Scientist: The target is a DUF1638 domain-containing protein from Spirochaetota: MSIKIISCSIFKNEIRKLIETGELSYQVDFIDSMLHIYPEKLQIVLENYVNRNKHDTIVITYGDCYPYMLDLENQHNIARTPGINCCEIILGHTLYSQLRKEGAFFMMPEWTTRWKEVFKSHLGLTQENAGYLMKEFHTKLIYLDTGLVDIPYKNLENMSDYVGLPYEILSVSLSNLKDSLQSSIEKVRKI

The starting nanobody, numbered sequentially along its chain, is: QVQLQESGGGLVQPGGSLRLSCAASGSISSDTVMGWYRQVPGKERELVATITSRGNILFADSARGRFTISRGNAKNTVYLQMNNLKPEDTAVYYCWSPDWRDRLRSTWGQGTQVTVSS

This is the structural model for those sequences.
């Protein structure tokens, strides 16, 4: 019996920092963040992980990323970090909800290194629809600076130009991610 | 989560018409944008038309003047009326809707084949 964490790689640097500082001391396995555009493949990978580790307690660091996530997380040996997506997990519900109401589109650091794939393949944006569609939902881009990599100003400028929205940089601590992981671990320990 | 189901594809002669339907189910927002893309084998998906929650419509140049897009009364269904079809309109047509605020991706239907040949 042990506690194992399976996480989206969008949190790789942040979780490794928590391990480095001693704030997290569990085995963590990562899945490529690009799998979220393939919900069926993500489902297979996560369900295989759970089956291989069926005698362990498992914490899943994911939002509501595929249709059967609720069925998976309702198993007695599993907890999932609270939050609908990775940005709510790291910002916490209150700040996430406030900034979302202001029209923010959030970007984790990992996404900025692959922003063309995110905008084109994940969102379905094209040069002819990007500004038109993005402005239907959003007023600004917000880069979530966790302080672990240099701020990618060139990529942010290119993303801003592509969608026709200004960008902002928001400093984000790891405290909400840490608290979400710890509360999920505590939840499964009470079983 | 939103699921999209297309219907209405088929075989038609040049100059003919087809009407595609897409029904959205699951957790649907009144803010939902919907649209159509198409894909020819070996090529990237390309935009055909979109309709926003406010009723704003965008057409690709190849569709302008020949196609119309509309939403049903409950706003959970979108239609693509395709008139004066040409062989170059042959493709798989995909219903599309953004799920950017919740799932950080777009949702795609499974596709419906449209074939224009004599």
């Amino acid at each position: 019996m042990s506690i194992k964490i399976i996480s989206c790689s969008i949190f790789k640097n942040e979780i490794r920092k928590l391990i480095e500082t001693g704030e997290l001391s569990y085995q963590v396995d990562f899945i490529d963040s690009m799998l979220h555009i393939y919900p069926e493949k993500l489902q297979i990978v996560l369900e295989n992980y759970v089956n291989r580790n069926k005698h362990d307690t498992i914490v899943i660091t994911y939002g509501d990323c595929y249709p059967y996530m609720l069925d998976l997380e309702n198993q007695h040996n599993i907890a999932r970090t609270p939050g609908i997506n990775c940005c709510e997990i790291i910002l916490g519900h209150t700040l996430y909800s406030q900034l979302r109401k202001e029209g923010a589109f959030f970007m984790m650091p990992e996404w900025t290194t692959r922003w063309k794939e995110v905008f084109k393949s994940h969102l379905g944006l094209t040069q002819e629809n990007a500004g038109y569609l993005m402005k239907e939902f959003h007023t600004k881009l917000i880069y979530l600076d966790t302080g672990l990599v240099d701020i990618p100003y060139k990529n942010l400028e290119n993303m801003s130009d592509y969608v026709g929205l200004p960008y902002e940089i928001l400093s984000v601590s790891l405290s909400n991610l840490k608290d979400s992981l710890q509360s999920s671990i505590e939840k499964v320990r009470k079983i | 989560q939103v699921q999209l189901q297309e219907s209405g594809g088929g075989l038609v002669q040049p100059g003919g018409s087809l009407r595609l339907s897409c029904a959205a189910s699951g957790s649907i927002s009144s803010d939902t944008v919907m649209g159509w893309y198409r894909q020819v084998p070996g090529k990237e998906r390309e935009l055909v038309a979109t309709i926003t929650s406010r009723g704003n419509i965008l057409f690709a140049d190849s569709a302008r003047g020949r196609f119309t897009i509309s939403r049903g009364n409950a706003k959970n269904t979108v239609y693509l009326q395709m008139n004066n079809l040409k062989p170059e309109d042959t493709a798989v047509y995909y219903c599309w809707s953004p799920d950017w605020r919740d799932r950080l991706r777009s949702t795609w239907g499974q596709g419906t084949q449209v074939t224009v040949s004599s």

Colleague: Every structure and binding outcome here is a prediction from a modeled interface, not a measurement.

Scientist: The first mutant has T52S and R54I in CDR2. T52 rests against the target's E136, while R54 has no stable contact. How does it fare?

Colleague: It is expected to be a weaker binder, so the parent stays. S52 only grazes E136, and I54 finds no partner. Losing threonine's methyl group may loosen the fit, though either replacement could be responsible.

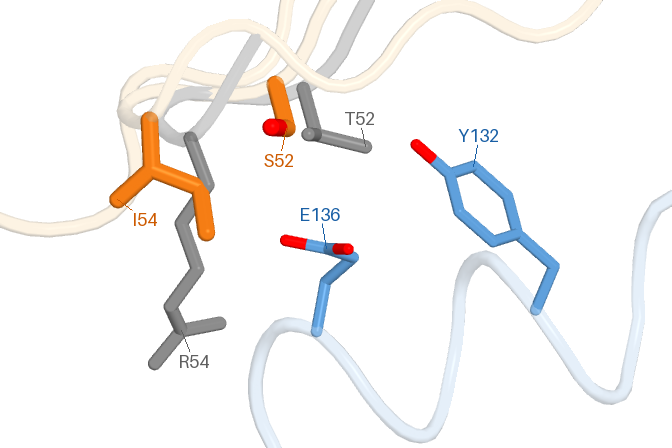
T52S and R54I near the target's Y132 and E136, with old side chains gray, new ones orange and target residues blue. The close-ups each come from a single predicted structure, whose polar contacts are dashed; the text counts only contacts that most of the models share.

Scientist: What about N56V in CDR2 with W100N in CDR3? N56 brushes the target's Y132. W100 lies against the target's L123, L125, L133, M134 and F137, and hydrogen-bonds to the L123 backbone.

Colleague: The calculation disfavors the pair. No reliable pose emerges, so the new contacts are unknown. I suspect a small, polar asparagine is a poor cover for that hydrophobic patch.

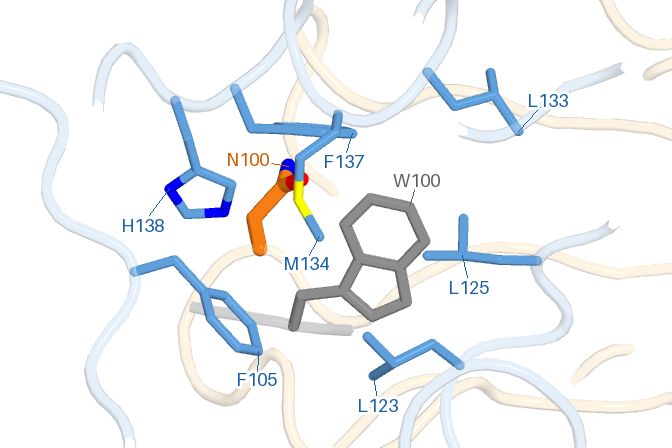
W100N overlaid on the parent's pose, among the target's L123, L125, L133, M134 and F137.

Scientist: Next are R105L and S106Y in CDR3. R105 hydrogen-bonds to the target's backbone at H36 and C65 and lies along H36, I37 and P39. S106 pairs backbone to backbone with the target's H122, and touches L123 and bonds to its backbone.

Colleague: These are predicted to diminish binding sharply, and the complex cannot be placed with confidence. Leucine cannot make arginine's side-chain hydrogen bonds, and tyrosine may be too large so close to the target's backbone.

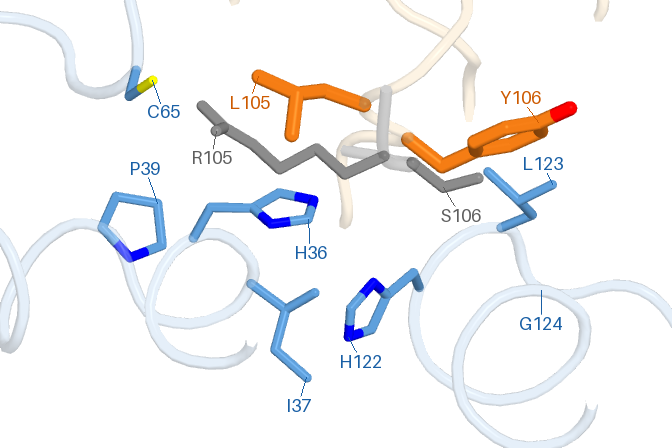
R105L and S106Y overlaid on the parent's pose, with the target's H36, I37, P39, C65, H122 and L123.

Scientist: And T52E with L58F? In this CDR2 pair, T52 meets the target's E136 and L58 its Y132.

Colleague: That mutant is predicted to weaken binding. E52 touches and hydrogen-bonds to Y132, but brings a negative charge close to E136, while F58 holds no lasting contact. Repulsion may outweigh the new bond.

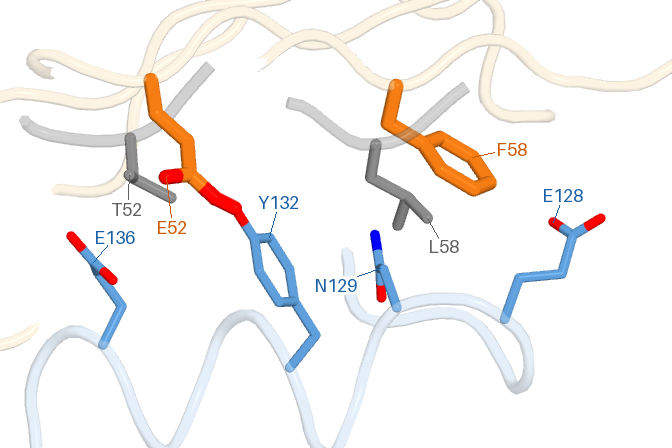
T52E and L58F with the target's E128, N129, Y132 and E136.

Scientist: Take P98V and S106D in CDR3. P98 leans on the target's F137, and S106 sits against its H122 and L123.

Colleague: The calculation strongly disfavors them and gives no dependable pose. Aspartate could be repelled by nearby backbone carbonyls, and removing proline may relax the loop, but the effects cannot be separated.

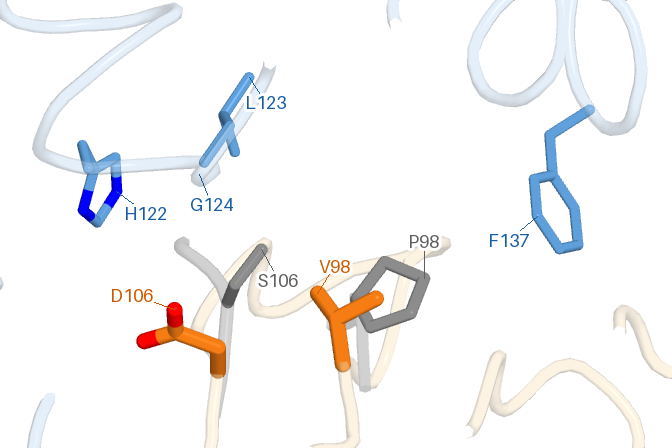
S106D and P98V with the target's H122, L123, G124 and F137.

Scientist: Suppose CDR3 gets R103N and R105F. R103 forms a salt bridge with the target's D64 and bonds to its backbone; R105 holds the target's backbone at H36 and C65.

Colleague: The pair is predicted to be damaging. N103 shifts to the target's F105 and the backbone of its F106. The binder's new F105 touches H36 but makes no hydrogen bonds. W100 also leaves the target's L123 and L125, so losing both arginines seems to unsettle the loop.

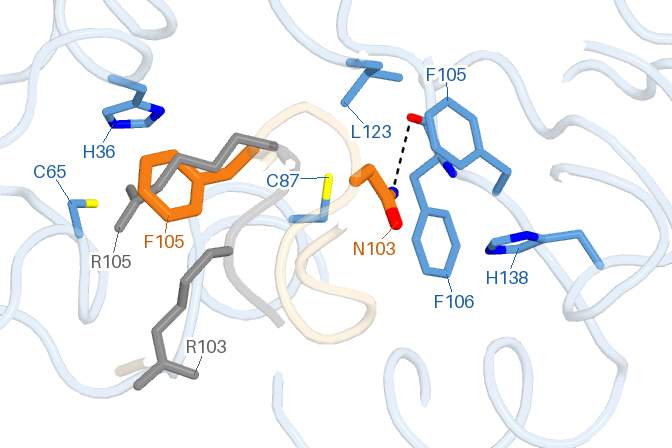
R105F and R103N with the target's H36, C65, F105, F106 and L123.

Scientist: How about valines in CDR2, T52V and L58V, where the parent touches the target's E136 and Y132, respectively?

Colleague: They are predicted to be tolerated, with no clear gain, so the parent is unchanged. V52 contacts both Y132 and E136. V58 loses Y132, but the binder's I57 picks it up. Valine has much the same shape as threonine, which may explain why it fits.

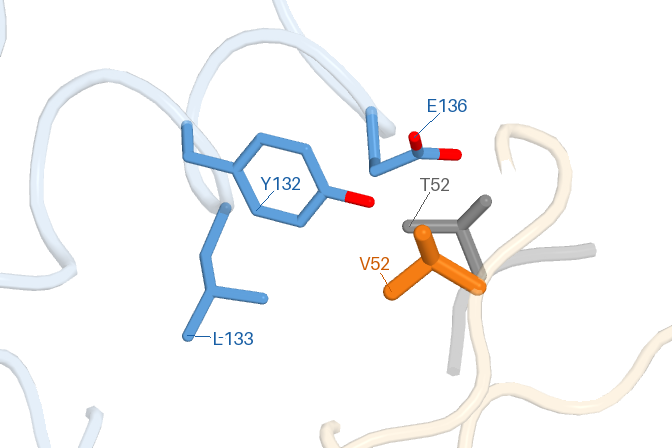
T52V beside the target's Y132, L133 and E136.

Scientist: Then D31S in CDR1 and T50Y in CDR2? D31 only skims the target's F137, and T50 its Y132 and L133.

Colleague: Predicted binding is about the same, and neither is kept. Y50 settles against L133 and S31 has no stable partner, while the binder's R101 loses F137. The gains and losses may cancel.

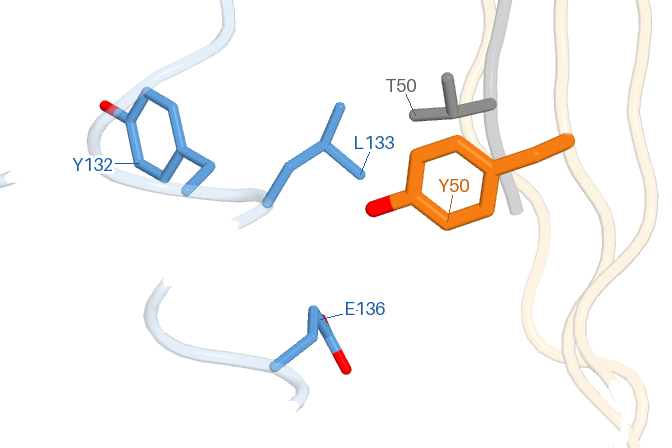
T50Y beside the target's Y132, L133 and E136.

Scientist: Consider W96R and S106W in CDR3. W96 touches the target's L133 and bonds to the backbone of L123, which S106 also holds, along with H122.

Colleague: This is expected to be a much weaker binder, with no trustworthy pose. Arginine puts a charge by a hydrophobic surface, and tryptophan may crowd the space serine occupies. Either could disrupt the fit.

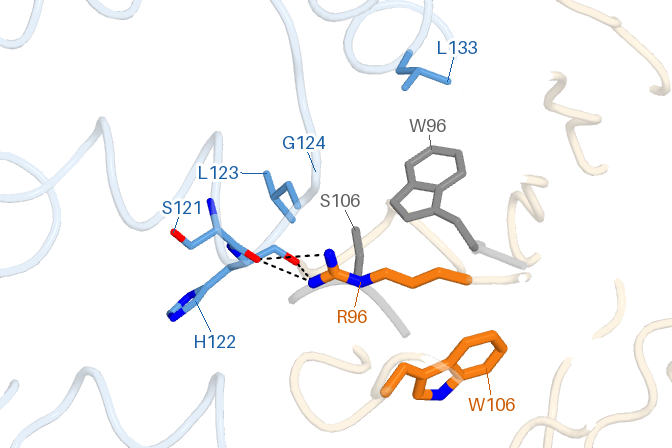
W96R and S106W with the target's H122, L123, G124 and L133.

Scientist: What happens with S53N in CDR2 and W100L in CDR3? S53 has no regular partner, while W100 covers the target's hydrophobic patch around L123, L133 and F137.

Colleague: Together they are predicted to boost binding, and this mutant becomes the parent. L100 keeps those contacts, and its backbone hydrogen-bonds to the target's H138. N53 just brushes E136. The binder's V33 now reaches L133, and R54 reaches E136. Unlike asparagine, leucine keeps position 100 hydrophobic, and its smaller size may let the neighboring loops settle in, though N53 could contribute.

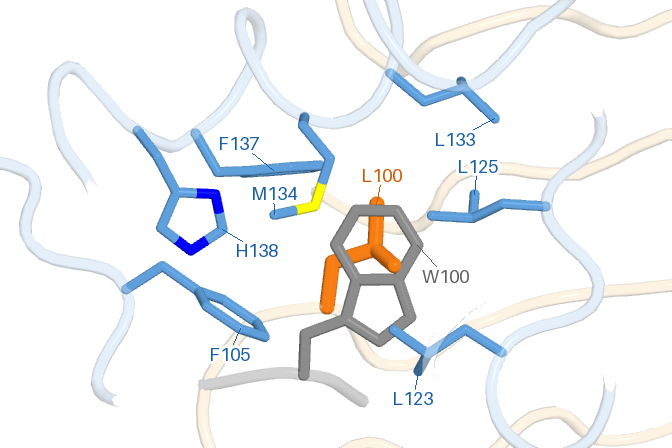
W100L among the target's L123, L125, L133, F137 and H138.

Scientist: From there, what of D31I in CDR1 and R103H in CDR3? D31 grazes the target's F137, and in this parent R103 bonds through its own backbone to the target's H36.

Colleague: The calculation favors the pair, and both carry forward. H103 keeps the H36 bond, adds one to the target's D64 backbone and rests against I84. I31 has no persistent contact, but the binder's T32 gains F137 and N56 bonds to E136. A compact ring that can also hydrogen-bond plausibly suits position 103.

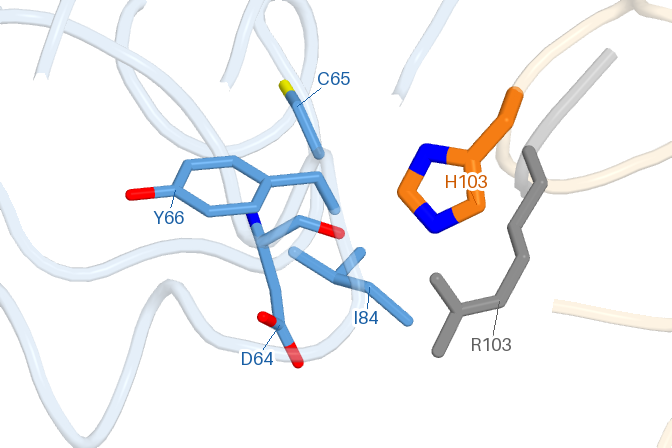
R103H with the target's D64, C65, Y66 and I84.

Scientist: Now R54H and L58N in CDR2. R54 has a salt bridge to the target's E136 and a bond to its backbone, and L58 lies against the target's N129 and Y132.

Colleague: They are predicted to strengthen binding, giving a new parent. H54 hydrogen-bonds to E136 and nestles against both it and F137. N58 retains Y132, and the binder's T52 gains F137. A closer fit along this target helix may be worth more than an exposed salt bridge.

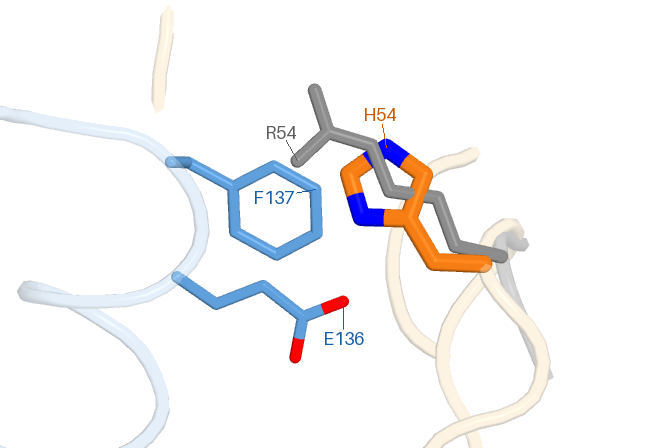
R54H beside the target's E136 and F137.

Scientist: What do V33A in CDR1 and S106P in CDR3 do? V33 touches the target's L133 and F137, while S106 bonds to the H122 backbone and touches L123.

Colleague: They are predicted to be severely damaging, and the pose is uncertain. Proline has no backbone NH to donate, and alanine offers less hydrophobic surface. Every mutant so far that loses S106 fares much worse, which points to that serine, though it never changes alone.

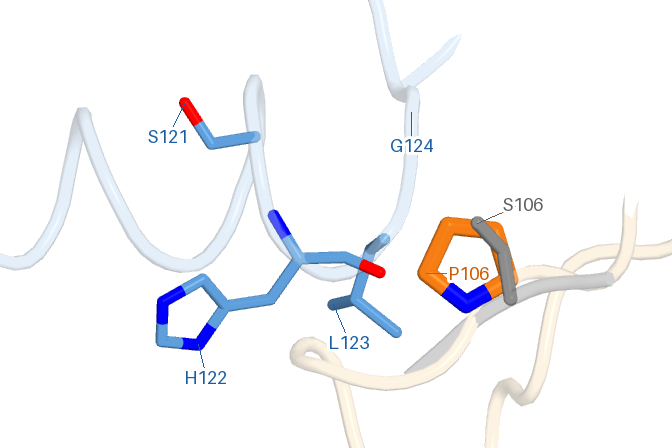
S106P overlaid on the parent's pose, with the target's S121, H122, L123 and G124.

Scientist: And H54R in CDR2 with R105S in CDR3? H54 engages the target's E136 and F137; R105 spans its H36, I37, P39 and C65.

Colleague: A weaker binder is expected, so the parent stands. R54 still touches E136 and F137, but S105 makes only faint contact with H36, H122 and L123, and the binder's H103 loses its H36 bond. Serine is probably too short to stand in for arginine, though undoing H54 may also cost something.

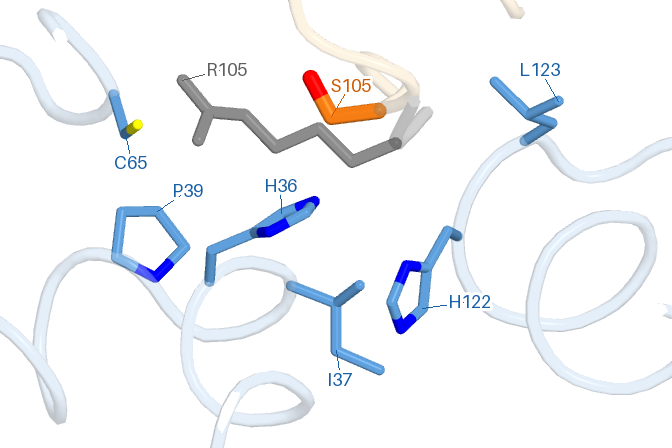
R105S with the target's H36, I37, P39, C65, H122 and L123.

Scientist: How do F59P in CDR2 and L100D in CDR3 compare? F59 has no consistent target contact. L100 sits on the target's L123, L133 and F137, with its backbone bonded to H138.

Colleague: The calculation heavily disfavors them and finds no convincing pose. Burying a carboxylate in that patch is likely costly, in keeping with the asparagine mutant. Proline might also distort the nanobody's own strand.

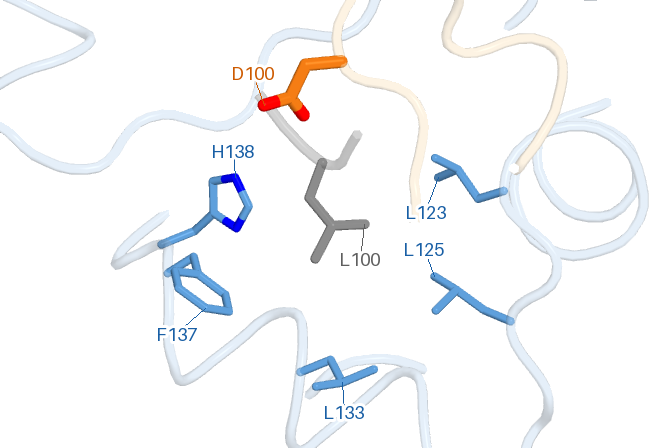
L100D overlaid on the parent's pose, among the target's L123, L125, L133, F137 and H138.

Scientist: What about T52L in CDR2 and R101Y in CDR3? T52 hydrogen-bonds to the target's E136 and touches it and F137. R101 lies against the target's R100, despite their like charges.

Colleague: The pair is predicted to diminish binding greatly and is not kept. Y101 contacts R100 and F137, and L52 still touches E136 and F137 but loses the hydrogen bond. The binder's H54 stops resting against those residues, and N56 loses its E136 bond. Valine is tolerated at 52 in an earlier parent, so leucine's bulk may be displacing its neighbors, although Y101 could share the blame.

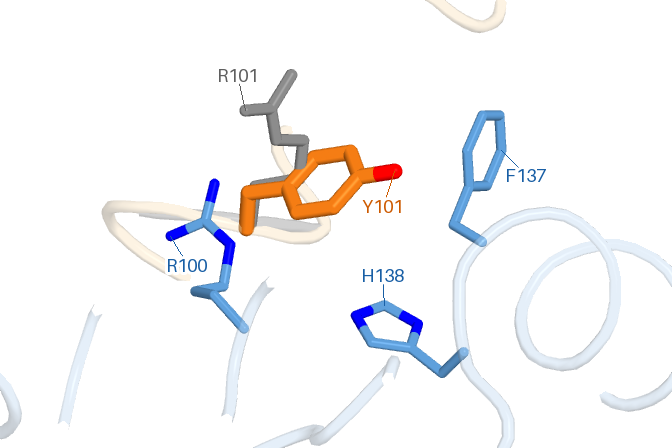
R101Y with the target's R100, F137 and H138.

Scientist: Which design comes out best overall?

Colleague: The one carrying D31I, S53N, R54H, L58N, W100L and R103H. It has a confidently modeled interface and is expected to be a far stronger binder than the start: QVQLQESGGGLVQPGGSLRLSCAASGSISSITVMGWYRQVPGKERELVATITNHGNINFADSARGRFTISRGNAKNTVYLQMNNLKPEDTAVYYCWSPDLRDHLRSTWGQGTQVTVSS

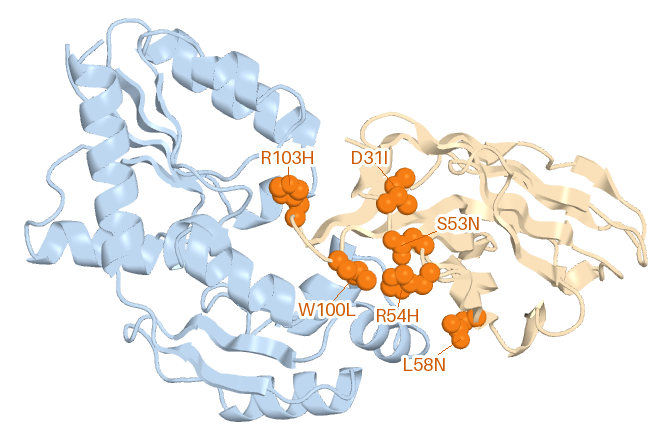
The whole final complex, with the target pale blue, the binder pale orange and side chains that differ from the start as orange spheres.

Scientist: So what does this target want from a binder?

Colleague: With the caution that all replacements come in pairs, the predictions favor hydrophobic cover for the target's L123, L133 and F137, supplied by the binder's V33, W96 and a leucine at 100. They also favor hydrogen bonds to the target's backbone: the binder's H103 to D64, its long R105 to H36 and C65, its small S106 to H122, and its framework Y37 to G124. Along the target's Y132, E136 and F137, they favor compact, mostly polar CDR2 side chains, with T52, H54 and N56 bonding to E136 and N58 against Y132.

They argue against asparagine or aspartate at binder position 100, a charge at 96, an acidic or bulkier residue at 52, and giving up R105 or S106.